Biochemist: The target is a DUF1364 domain-containing protein from Pseudomonadota.

Target sequence: MTDLRKLARGQPCQLRLPGICNHDNETTVLAHVKAGWCGSSKPPDICGIWMCSNCHDVFDGRRYSEYSRTELDAEALRALTQQLVWYVRHGVVRW

Starting binder sequence: SSEEEKEELFNELLDEVAEGLEELADEILSGKSKEEFKKKLKEMKNSKGISAPELFQAGMEFLAELNKN

This is the structural model for those sequences.
Amino acid sequence: MTDLRKLARGQPCQLRLPGICNHDNETTVLAHVKAGWCGSSKPPDICGIWMCSNCHDVFDGRRYSEYSRTELDAEALRALTQQLVWYVRHGVVRW
Amino acid sequence: SSEEEKEELFNELLDEVAEGLEELADEILSGKSKEEFKKKLKEMKNSKGISAPELFQAGMEFLAELNKN
Repeated sequence: MTDLRKLARGQPCQLRLPGICNHDNETTVLAHVKAGWCGSSKPPDICGIWMCSNCHDVFDGRRYSEYSRTELDAEALRALTQQLVWYVRHGVVRW
Repeated sequence: SSEEEKEELFNELLDEVAEGLEELADEILSGKSKEEFKKKLKEMKNSKGISAPELFQAGMEFLAELNKN
């Protein structure tokens, strides 16, 4: 079983919020997305996005930004879609 | 961000989600199933009032249905 949290180490941030993203792959973690379309109070690792530390803090509400919750959720949907393509393309997830 | 920027973001998001779903179909489906998915995706994207989350969910459900073969 692939450890998706370990796989996220060193990967580029997929959220890449303008003005927030530090582009520091060393800080990247698998950040879980709680959204209605993921349907879980504790989302599985497949509902995770590679986020640098700055984007992660903003997305989780630990750091202030001018982005609204709606904007952050929209960017997360974009990023999750791209994350899933990456997983399938690289053989991490069989559909 | 202004309301105009938010509306542009939503429009761009719909396009980006549709593109990502097409990429998933390219990786998972083949032949007639892929063509059927892309045709249905285009219809759903063009439907009046569909949001990007609705398109994502409907697209993922249809993709899974076609891949049950």

Structural biologist: All the structures and outcomes here are computed rather than measured, so real binding may differ.

Biochemist: Is L to F at position 9 of the binder a predicted gain or loss for binding?

Structural biologist: Seemingly neither. This position is in the binder's first helix, and the model cannot place the binder reliably on the target with either leucine or the larger aromatic ring. The starting design remains the incumbent.

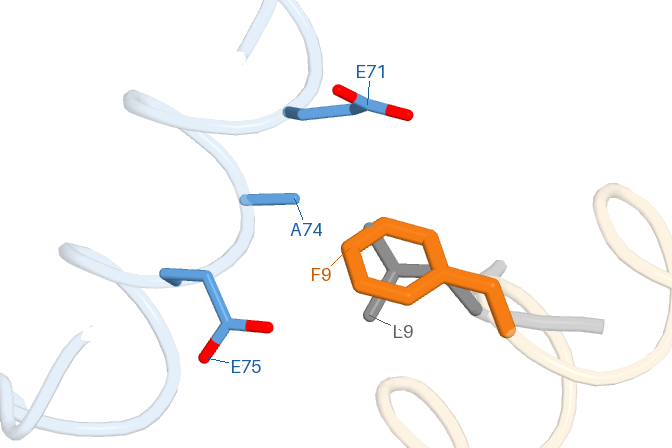
L to F at position 9 near target E71, A74 and E75, with the old side chain gray, the new one orange and target residues blue. Dashes in these pictures mark polar contacts in a single prediction; a bond that most other predictions lack is treated as absent in the text.

Biochemist: Does L to W at position 24 weaken the modelled interaction?

Structural biologist: Yes, it does, so leucine stays. Tryptophan adds considerable bulk to the first helix and may be hard to accommodate, but neither version docks convincingly enough to check that.

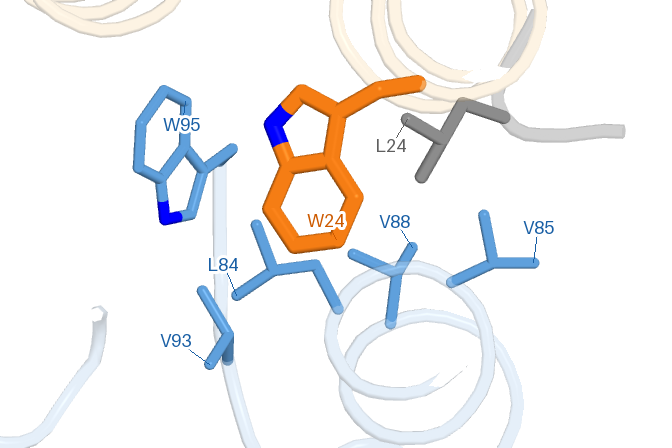
L to W at position 24, with target L84, V85, V88 and W95.

Biochemist: What consequence does E to Q at position 23 have?

Structural biologist: Essentially none for predicted binding, and we keep glutamate. The mutation removes a negative charge from the first helix while preserving side-chain shape, and the binder's placement remains uncertain.

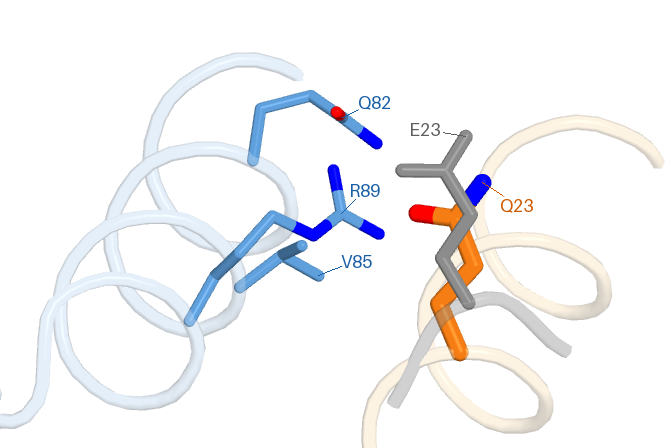
E to Q at position 23, with target Q82, V85 and R89.

Biochemist: Can K to F at position 6 be regarded as beneficial?

Structural biologist: No, it is predicted to be inconsequential. Trading a charge for a ring early in the first helix still yields no dependable docking, and the incumbent stands.

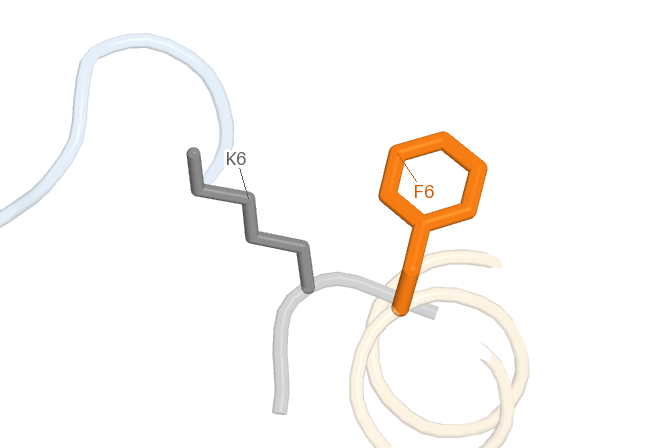
K to F at position 6, with the old binder laid onto the new pose and no target residue close enough to draw.

Biochemist: Is L to I at position 9 a gain or a loss?

Structural biologist: A wash in the prediction, so leucine stays. Like phenylalanine, isoleucine offers a different hydrophobic shape here without settling where the binder sits.

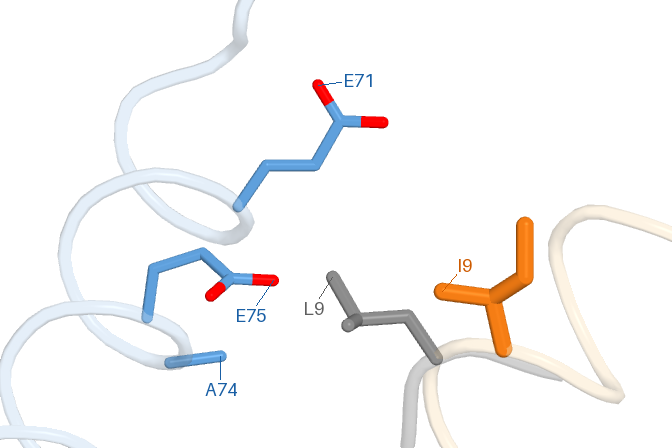
L to I at position 9, with target E71, A74 and E75.

Biochemist: Does L to S at position 21 weaken the interaction?

Structural biologist: Yes, the model expects it to, and the mutant is dropped. A small polar side chain may deprive the first helix of useful hydrophobic packing, though there are no trustworthy contacts to compare.

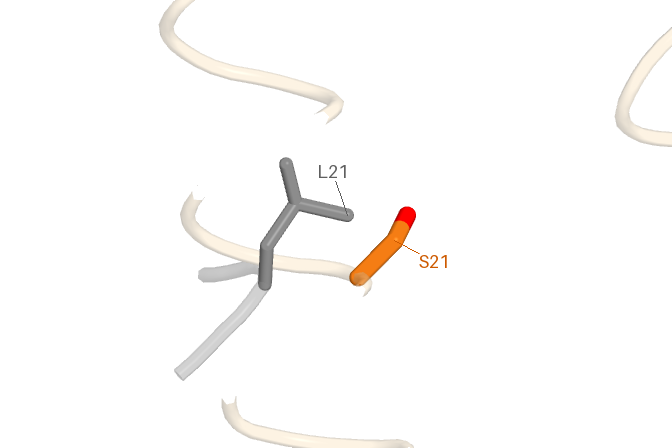
L to S at position 21, with no target residue close enough to draw.

Biochemist: What does S to N at position 1 do to binding?

Structural biologist: Predicted binding is about unchanged. One small polar residue replaces another in the loop at the binder's tip, and the docking stays unresolved. We keep serine.

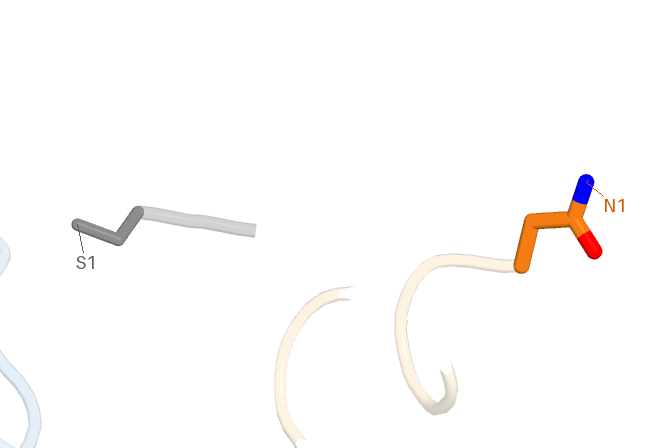
S to N at position 1, with the old binder laid onto the new pose and no target residue close enough to draw.

Biochemist: Can L to K at position 13 be regarded as beneficial for engaging the target?

Structural biologist: Yes, the predicted benefit is large. With leucine the binder has no reliable placement, but now it has one, in which K13 of the first helix lies against target E75 and forms a salt bridge with it. Lysine's long hydrocarbon stem can pack while its charged tip pairs with the acid, which plausibly helps fix the binder's position. This mutant becomes the incumbent.

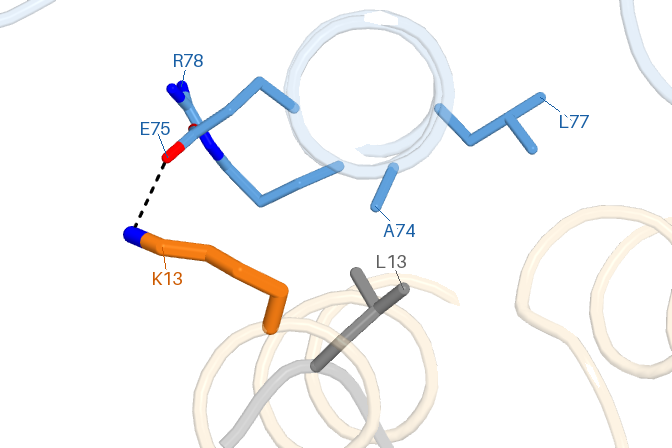
L to K at position 13, with target A74, E75, L77 and R78.

Biochemist: Is G to L at position 59 a gain or a loss?

Structural biologist: Seemingly a large loss in computed binding. G59, in the binder's third helix, has no consistent contact with the target, yet leucine there leaves the complex without a defined arrangement. Perhaps there is no room for a bulky side chain, although the contacts don't establish that. Glycine stays.

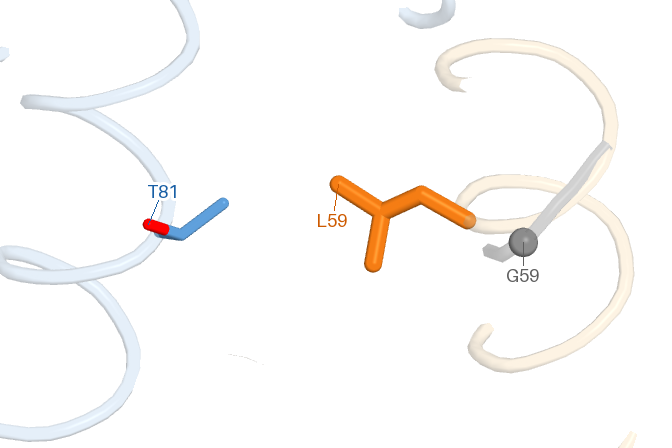
L replacing G at position 59, with the mutant laid onto the earlier design's pose and target T81 drawn.

Biochemist: Does E to I at position 16 weaken the interaction?

Structural biologist: Yes, the predicted interaction weakens. Binder E16 sits near the like charge of target E75, and isoleucine removes that repulsion and rests against target R78. But its neighbours on the first helix shift. Binder K13 moves its packing from target E75 to E71, binder V17 trades target L77 and R78 for A74, and binder E27 picks up target V85. This rearrangement, or isoleucine's lower helix preference, may outweigh the relief. We retain E16.

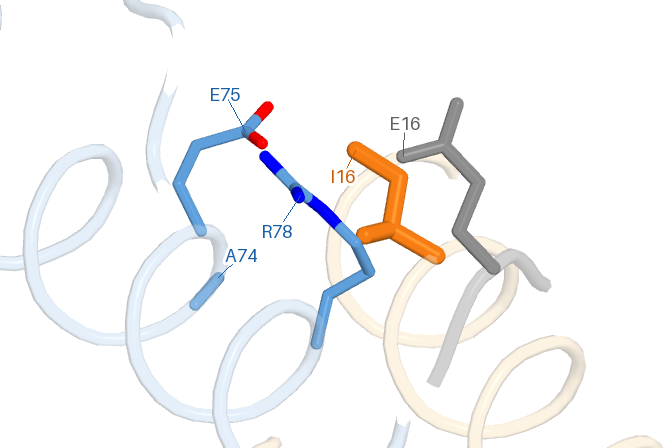
E to I at position 16, with target A74, E75 and R78.

Biochemist: What consequence does G to N at position 20 have?

Structural biologist: Binding is expected to become much weaker. G20, in the first helix, only grazes target T81 and V85, and with asparagine the model no longer settles on a docking. Having no side chain probably lets the helix approach closely here, so glycine remains.

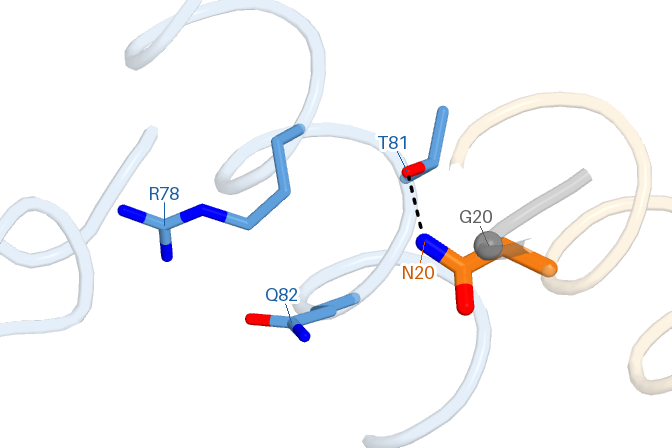
G to N at position 20, with target R78, T81 and Q82.

Biochemist: Can A to V at position 52 be regarded as beneficial?

Structural biologist: Yes, highly beneficial in the prediction. In the binder's third helix, A52 touches only target A74, whereas valine reaches both A74 and L77. Its extra methyl groups seem to fill out this hydrophobic patch. That apparently outweighs binder V17 losing touch with target L77 and binder K13 coming near the positive charge of target R78. The incumbent now carries K13 and V52.

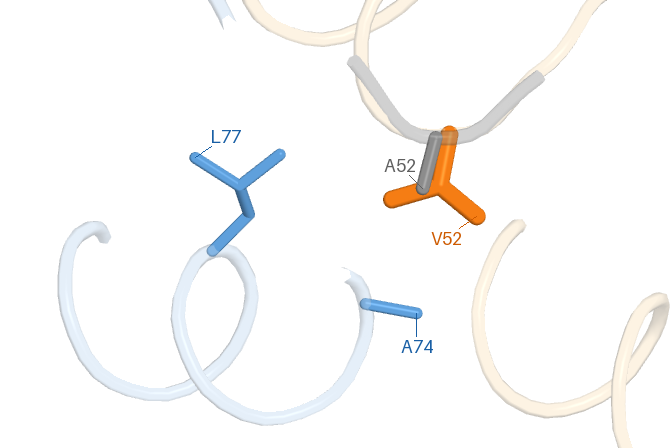
A to V at position 52, with target A74 and L77.

Biochemist: Is D to K at position 15 a gain or a loss?

Structural biologist: A large predicted loss, so aspartate stays. D15, in the first helix, makes no lasting contact with the target, yet reversing its charge leaves the binder's placement uncertain. The contacts don't explain why.

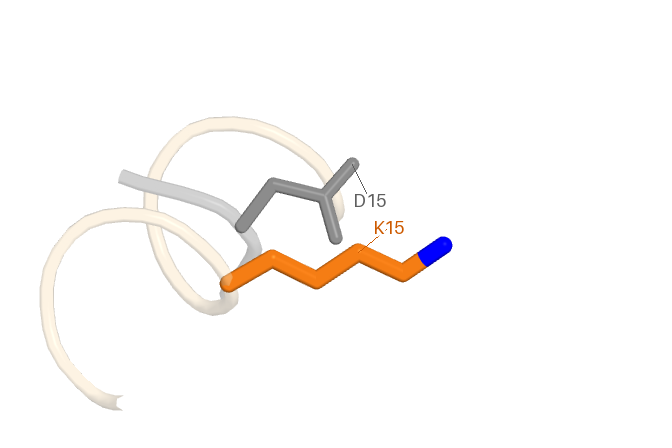
D to K at position 15, with no target residue close enough to draw.

Biochemist: Does F to R at position 56 weaken the interaction?

Structural biologist: Yes, severely, according to the model. From the third helix, F56 nestles against target W37, L77, L80 and T81. Arginine keeps the two leucines and hydrogen-bonds to T81, but gives up packing with W37 and T81. Binder E23 also loses its hydrogen bond to target Q82, while binder K13 is no longer close to target R78. A charged group is probably a poor substitute for a ring on such a hydrophobic surface, and we keep phenylalanine.

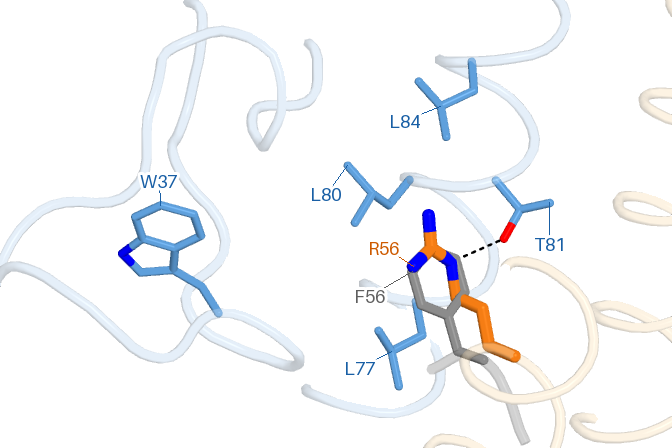
F to R at position 56, with target W37, L77, L80, T81 and L84.

Biochemist: What consequence does E to V at position 27 have?

Structural biologist: Hardly any for modelled binding. E27, late in the first helix, lies against target V88 and R89 and forms a salt bridge with R89. Valine loses the bridge but touches both residues, suggesting that the charge pair is dispensable when packing is preserved. The incumbent keeps E27.

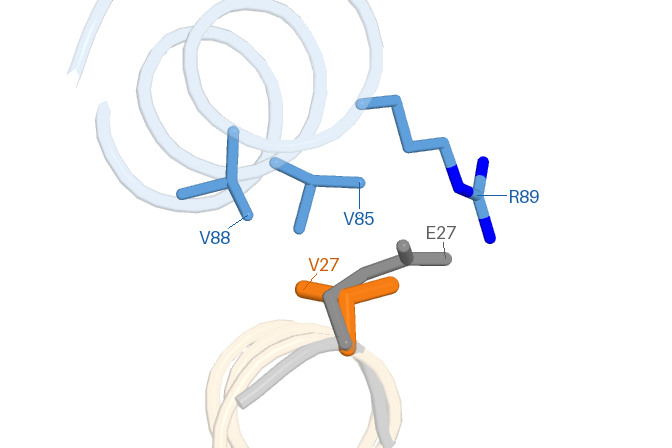
E to V at position 27, with target V85, V88 and R89.

Biochemist: Can E to R at position 16 be regarded as beneficial?

Structural biologist: No, it makes little predicted difference. Arginine turns the repulsion with target E75 into a salt bridge and, like this incumbent's glutamate, rests on target R78. Meanwhile binder K13 shifts its packing from target E75 to E71 and moves away from R78, and binder Q57 loses contact with target W37. The changes may cancel. Since isoleucine also removes the repulsion without helping, that repulsion seems a minor liability. E16 stays.

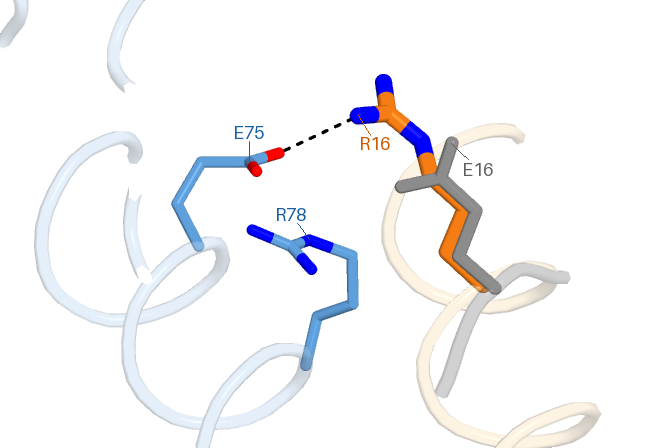
E to R at position 16, with target E75 and R78.

Biochemist: Is L to N at position 21 a gain or a loss?

Structural biologist: Seemingly a large loss in predicted binding. Binder L21 packs against target T81, and with asparagine the docking becomes unreliable. Serine also fares worse here, so this position probably needs hydrophobic bulk, whether for the target contact or for the binder's own fold. Leucine stays.

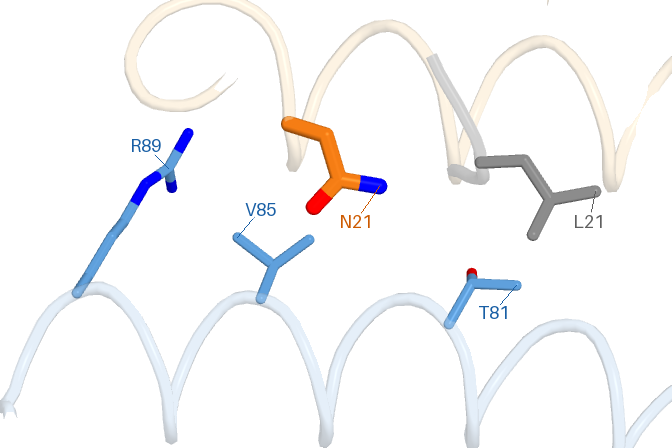
L to N at position 21, with the mutant laid onto the earlier design's pose and target T81, V85 and R89 drawn.

Biochemist: Which design is best overall?

Structural biologist: The one combining L to K at position 13 with A to V at position 52. It is predicted to bind far better than the start, with a confidently modelled interface.

Final binder sequence: SSEEEKEELFNEKLDEVAEGLEELADEILSGKSKEEFKKKLKEMKNSKGISVPELFQAGMEFLAELNKN

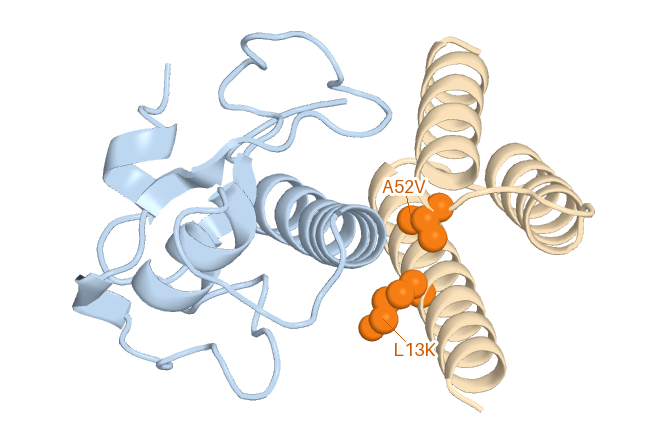
The whole final complex, with the target pale blue, the binder pale orange and the side chains that differ from the start as orange spheres.

Biochemist: What does this target want from a binder?

Structural biologist: The predictions favor two binder helices covering the target's helical surface from A74 to R89, along with its loop residues W37 and W95. On the binder, they favor lysine at 13 to pair with target E75, valine at 52 against target A74 and L77, and phenylalanine at 56 against target W37, L77, L80 and T81. Leucine suits 21, beside target T81, and 24, beside target L84 and V85.

Binder V17, I28, P53, Q57 and M60 add packing, and binder N67 hydrogen-bonds to the backbone of target W95, though these positions are untested. Binder position 16 accepts the long, charged glutamate or arginine, and 27 accepts glutamate or valine.

The predictions argue against replacing the binder's glycines at 20 and 59 with larger residues, and against small polar residues at 21, tryptophan at 24, isoleucine at 16, lysine at 15 and arginine at 56. They favor preserving the hydrophobic fit over adding a polar bond at its expense.